Designing an antibody Fv against UPF0122 protein DWB64_02470

This site poses a mixed chemical problem: its helices display nonpolar side chains among lysines and acids, beside a mostly charged N-terminal segment. A binder has to cover the greasy patches without burying a charge that has no partner. The target is UPF0122 protein DWB64_02470 from Eubacteriales, possibly a single domain of it. All structures and binding effects here come from computation, and none has been observed experimentally.

Target sequence: MIEKKLELTLLFDFYGELLTEKQEEVMSLYLIDDYGFVEIGENLSISRQAVYDKIKKSTKMLYDYEDRLGLVKRYNERQLKLMNVVSKLESLRAYQETDGLNDIIEEVQAILSL

Starting Fv: VH: QVQLVQSGAEVKKPGSSVKVSCKASGGRIVEFDVSWVRQAPGQGLEWMGWINSFPERTNYAQKFQGRVIITADESSNTAYMELNSLKSEDTAVYYCAKAKENNDPFVLYFGIGALDIWGQGTMVTVSS VL: DIVLTQTPLSLPVSLGDQASISCRSSQSDNEILQRYLQHWYLQKPGQSPKLLIYKASNRASGVPDRFSGSGSGTDFTLKISRVEAEDLGVYFCSQGNRDGSLTFGAGTKLELK

Numbering runs sequentially along each chain rather than by an antibody scheme. Binder residues are labelled heavy-chain or light-chain. Each trial is compared with the template, meaning the best design so far.

Trial 1. Heavy-chain D33W + light-chain N30V is predicted to be harmless, and the template stays. The aspartate's salt bridge to target K4 gives way to a tryptophan that grazes E7. The valine cannot keep the asparagine's hydrogen bond to the backbone of target L80 and only brushes N84. The pose shifts, losing the salt bridge from light-chain R98 to target E77 but reaching target Y30 and F37, so new contacts may offset the losses.

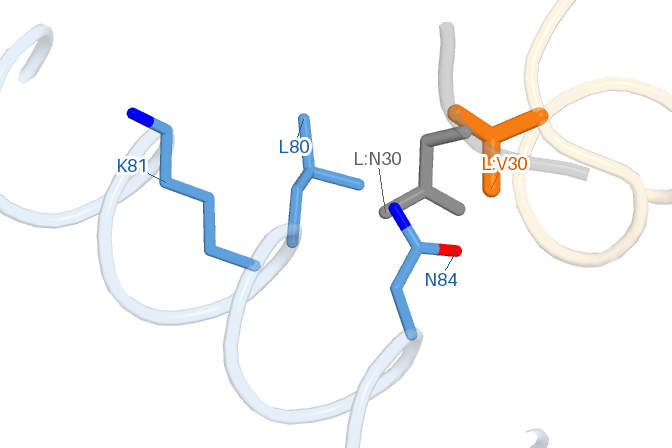
Light-chain N30V near target L80, K81 and N84, with the old side chain gray, the new one orange and target residues blue. Throughout, dashed lines are the polar contacts of just the one model drawn; only those that persist from model to model count as bonds in the text.

Trial 2. Heavy-chain E31Y + R57Y ranks lower. In the template, heavy-chain E31 in CDR-H1 rests on target M1, and heavy-chain R57 in CDR-H2 lies against target Y63. The variant cannot be placed reliably. Stiff rings may fit poorly where flexible charged side chains sit, but neither substitution can be blamed individually.

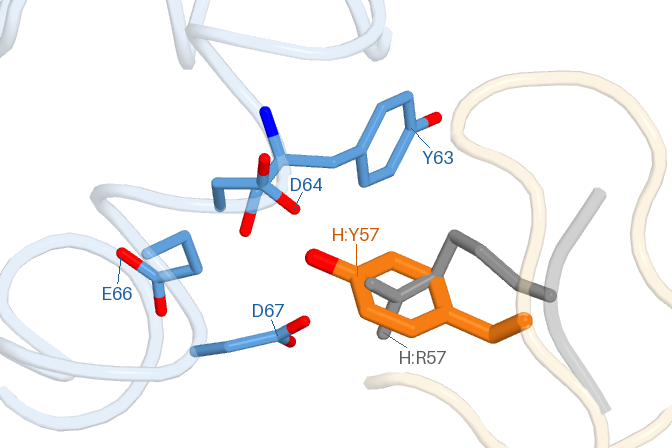
Heavy-chain R57Y laid onto the template's pose, near target Y63, D64, E66 and D67.

Trial 3. With heavy-chain P55Q + R57K + light-chain I32T, predicted affinity falls. The original residues contact target T59 and Y63, Y63 again, and M83, respectively. Making the proline and isoleucine polar while removing arginine's flat guanidinium could weaken packing in both regions, though the pose is too uncertain to show this.

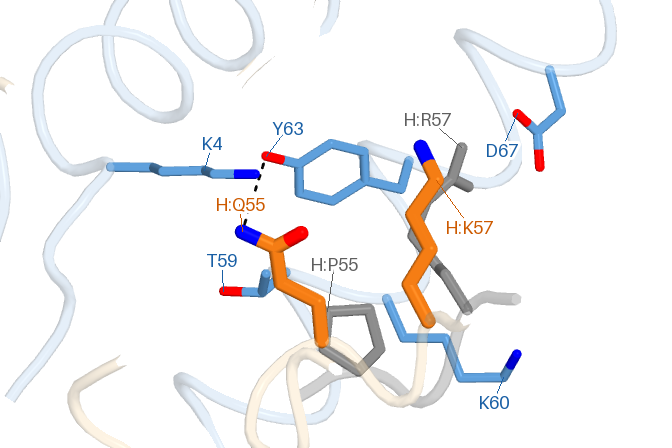
Heavy-chain P55Q + R57K near target K4, T59, K60, Y63 and D67.

Trial 4. Heavy-chain E31S + N52F + L108I ranks far higher and becomes the template. Where the glutamate merely leans on target M1, the serine hydrogen-bonds to that residue's backbone and pairs its own backbone with target E3. The phenylalanine keeps the contact with target K4 and adds I2, while the isoleucine in CDR-H3 still touches target E7. Heavy-chain F32 and E101 now meet target E3, and heavy-chain K98 forms a salt bridge with it. A closer grip on the N-terminal segment probably explains the gain, although this trial cannot divide the credit.

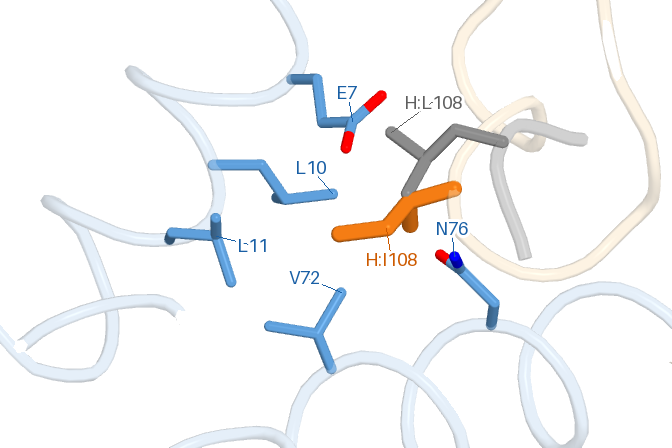
Heavy-chain L108I near target E7, L10, L11, V72 and N76.

Trial 5. Heavy-chain F52G is predicted to be harmful. The ring covers target I2 and K4, whereas glycine scarcely reaches K4. Heavy-chain F32 also leaves target E3, and heavy-chain E74 loses its packing with target Y52. This single substitution suggests that the ring both buries nonpolar surface and steadies neighbouring contacts.

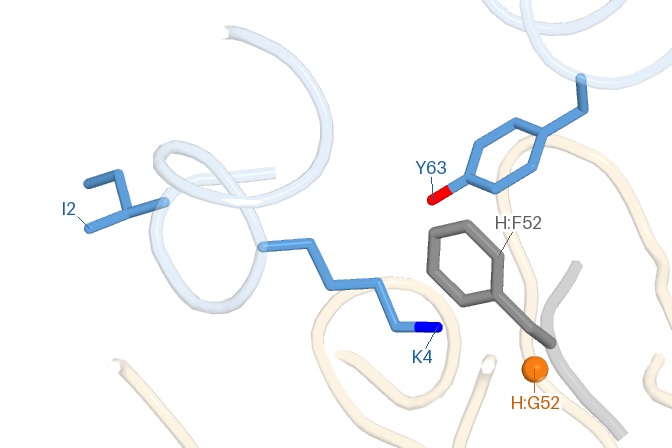
Heavy-chain F52G near target I2, K4 and Y63.

Trial 6. Predicted affinity falls steeply with heavy-chain D33V. Valine cannot replace the aspartate's salt bridge to target K4, and no dependable pose emerges. The charge pair seems important in this arrangement. Its loss is tolerated in trial 1, but that variant has a different template, a second substitution and a shifted pose.

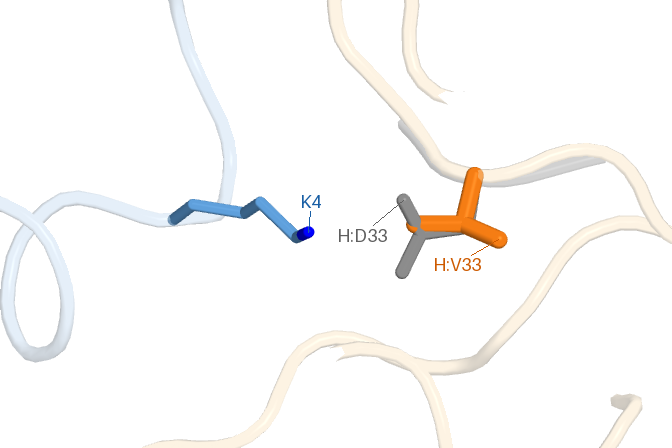
Heavy-chain D33V laid onto the template's pose, beside target K4.

Trial 7. Heavy-chain E101P + P105E is predicted to be helpful and is carried forward. Heavy-chain E101 sits close to target E3, acid against acid, and proline keeps the contact without the like charge. At heavy-chain position 105, a glancing contact with target N76 becomes equally faint ones with L6, L10, Y75 and N76. Relief of repulsion is the likelier explanation, but moving a proline may also reshape CDR-H3.

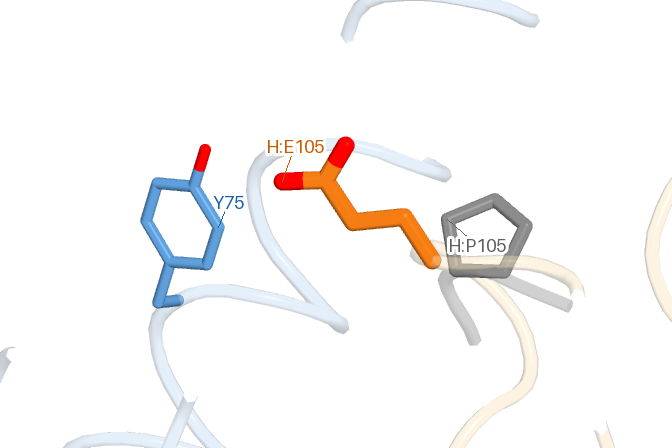
Heavy-chain P105E beside target Y75.

Trial 8. Heavy-chain I108R ranks far lower. The isoleucine nestles against target L6 and E7, while the arginine only skims E7 and Y63 and forms no salt bridge. Heavy-chain S31 loses its hydrogen bonds to the target's N-terminal backbone, and heavy-chain P55 leaves target K60. A new contact between light-chain I32 and target N84 does not compensate. A long, charged side chain apparently fits badly here, even with an acid nearby.

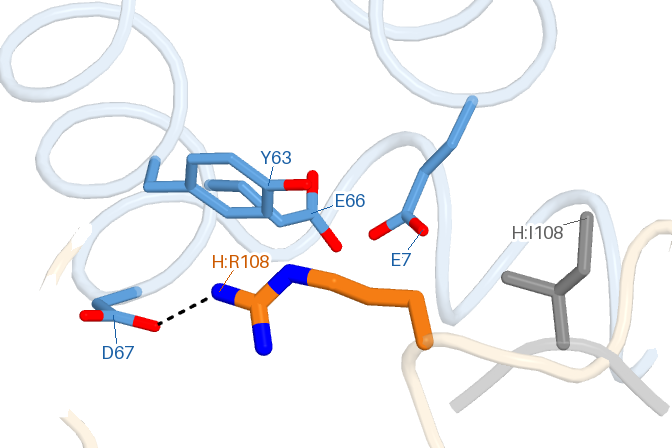
Heavy-chain I108R, with the old binder laid onto the new pose, near target E7, Y63, E66 and D67.

Trial 9. Heavy-chain F52N + P101E, which restores two starting residues, is predicted to be very harmful. The asparagine hardly reaches target K4, which the ring covers. The glutamate has no stable contact where proline rests on target E3, and heavy-chain F32 loses E3 as well. This fits a preference for nonpolar cover along this segment, without separating the two effects.

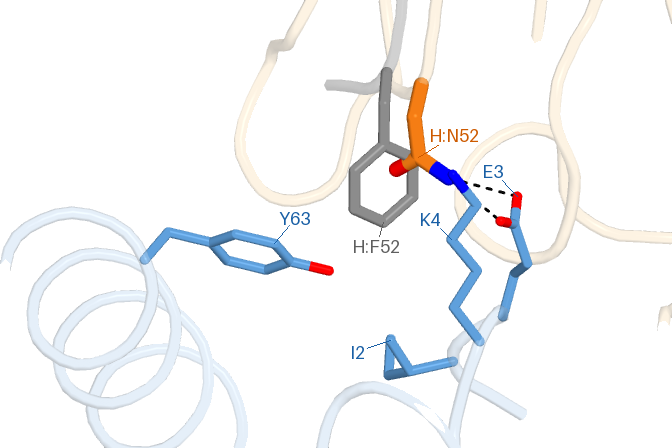
Heavy-chain F52N near target I2, E3, K4 and Y63.

Trial 10. Heavy-chain I108L leaves predicted affinity about level, so isoleucine stays. The leucine contacts target L80 instead of L6 and E7, and heavy-chain F106 slips off target Q79. Either aliphatic residue seems adequate, which suggests that the gain in trial 4 comes mainly from its other substitutions.

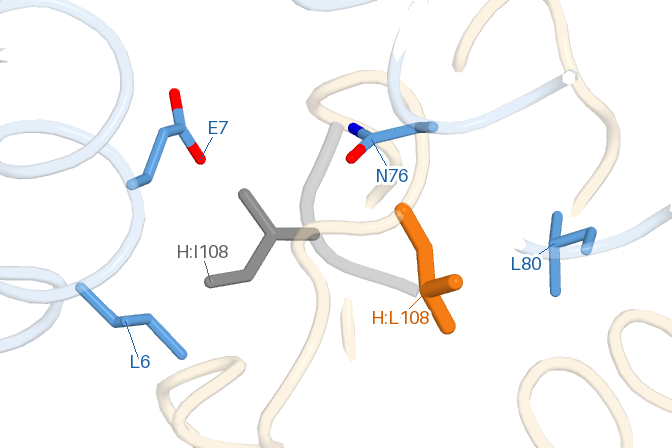
Heavy-chain I108L near target L6, E7, N76 and L80.

Trial 11. With heavy-chain F106G, predicted affinity falls sharply. The phenylalanine lies across target Q79 and M83, and without it the binder has no convincing placement. The ring probably anchors CDR-H3 on this helix, though glycine may also loosen the loop.

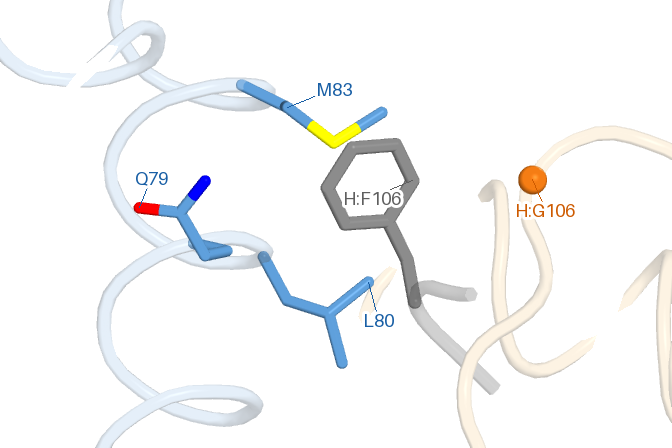
Heavy-chain F106G laid onto the template's pose, near target Q79, L80 and M83.

Trial 12. Heavy-chain I108P + Y109F is predicted to be harmless but no improvement, and it is not kept. Proline retains target E7 but loses L6. The phenylalanine keeps the tyrosine's contact with target E7 and adds L11 and V72, while heavy-chain F106 loses target Q79. These gains and losses may cancel, and the hydroxyl looks dispensable in this pairing.

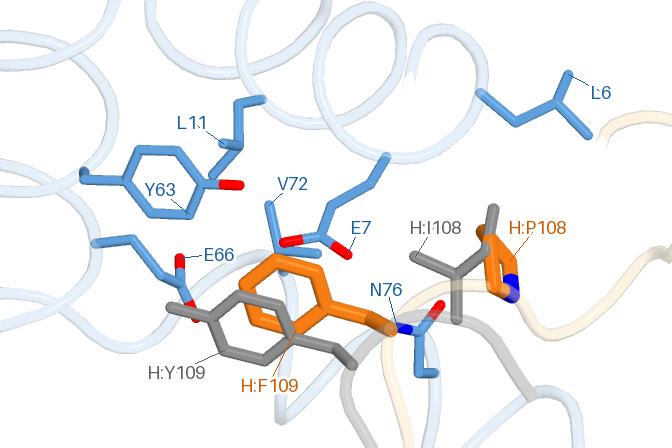
Heavy-chain I108P + Y109F near target L6, E7, L11, Y63, E66, V72 and N76.

Trial 13. Heavy-chain F52D + R57I + P101Y ranks much lower. The substitutions remove the ring on target K4, the arginine that lies on Y63 and pairs with D67, and the proline on E3. The resulting pose is uncertain, so the cause is unresolved, but offering K4 another acid does not rescue this combination.

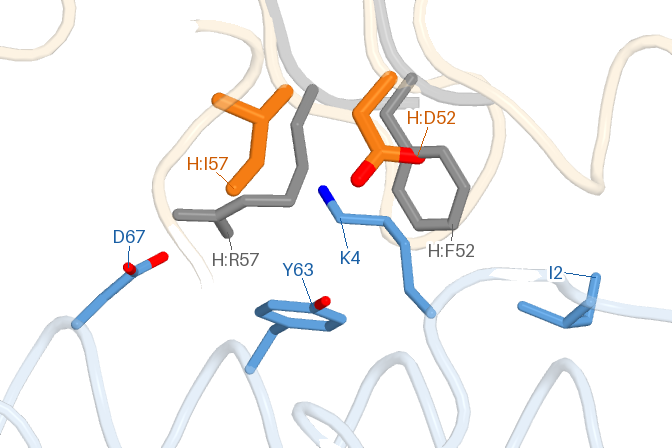
Heavy-chain F52D + R57I laid onto the template's pose, near target I2, K4, Y63 and D67.

Trial 14. Predicted affinity rises with heavy-chain P55A, which becomes the template. Proline touches target T59, K60 and Y63, and alanine keeps only Y63. However, heavy-chain E56 now reaches target K60 and heavy-chain D33 adds packing against target K4, although heavy-chain F106 loses target Q79. A smaller, less constrained residue may let CDR-H2 settle so that its neighbours fit better.

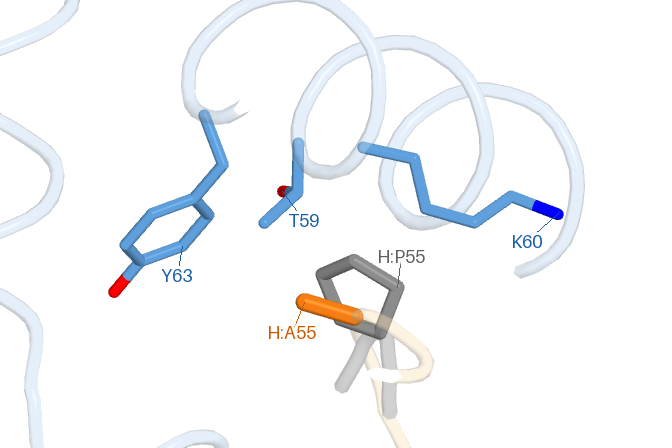
Heavy-chain P55A near target T59, K60 and Y63.

The best design overall is the one from trial 14. It carries heavy-chain E31S + N52F + P55A + E101P + P105E + L108I with an unchanged light chain, ranks far higher than the start, and has a confidently predicted interface.

Final Fv: VH: QVQLVQSGAEVKKPGSSVKVSCKASGGRIVSFDVSWVRQAPGQGLEWMGWIFSFAERTNYAQKFQGRVIITADESSNTAYMELNSLKSEDTAVYYCAKAKPNNDEFVIYFGIGALDIWGQGTMVTVSS VL: DIVLTQTPLSLPVSLGDQASISCRSSQSDNEILQRYLQHWYLQKPGQSPKLLIYKASNRASGVPDRFSGSGSGTDFTLKISRVEAEDLGVYFCSQGNRDGSLTFGAGTKLELK

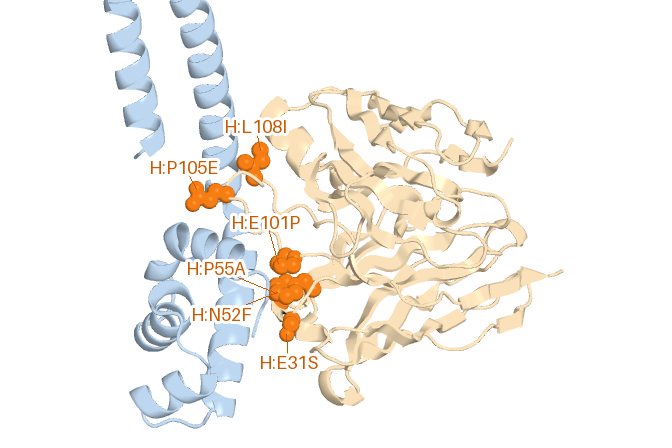
The final complex, with the target pale blue, the binder pale orange and the side chains that differ from the start as orange spheres.

Above all, the predictions favor a close grip on target M1 through K4. In the heavy chain, that means a small hydrogen-bonding residue at 31, an acid at 33 for target K4, an aromatic ring at 52 over target I2 and K4, and an uncharged residue such as proline at 101, beside the salt bridge from heavy-chain K98 to target E3.

On the helices, they favor alanine over proline at heavy-chain 55, a ring at 106 against target M83, and a compact nonpolar residue at 108. The final model also places heavy-chain F54 across target I2, Y52, I55, K56 and T59, heavy-chain F110 against target L11 and V72, and light-chain I32 and L33 on target L80. Salt bridges join heavy-chain E56, R57 and E74 to target K60, D67 and K56, respectively, and light-chain R98 to target E77. None of these supporting residues is tested alone.

The predictions argue against stripping the ring from heavy-chain 52 or 106, putting valine at 33 or arginine at 108, and probably against placing an acid next to target E3.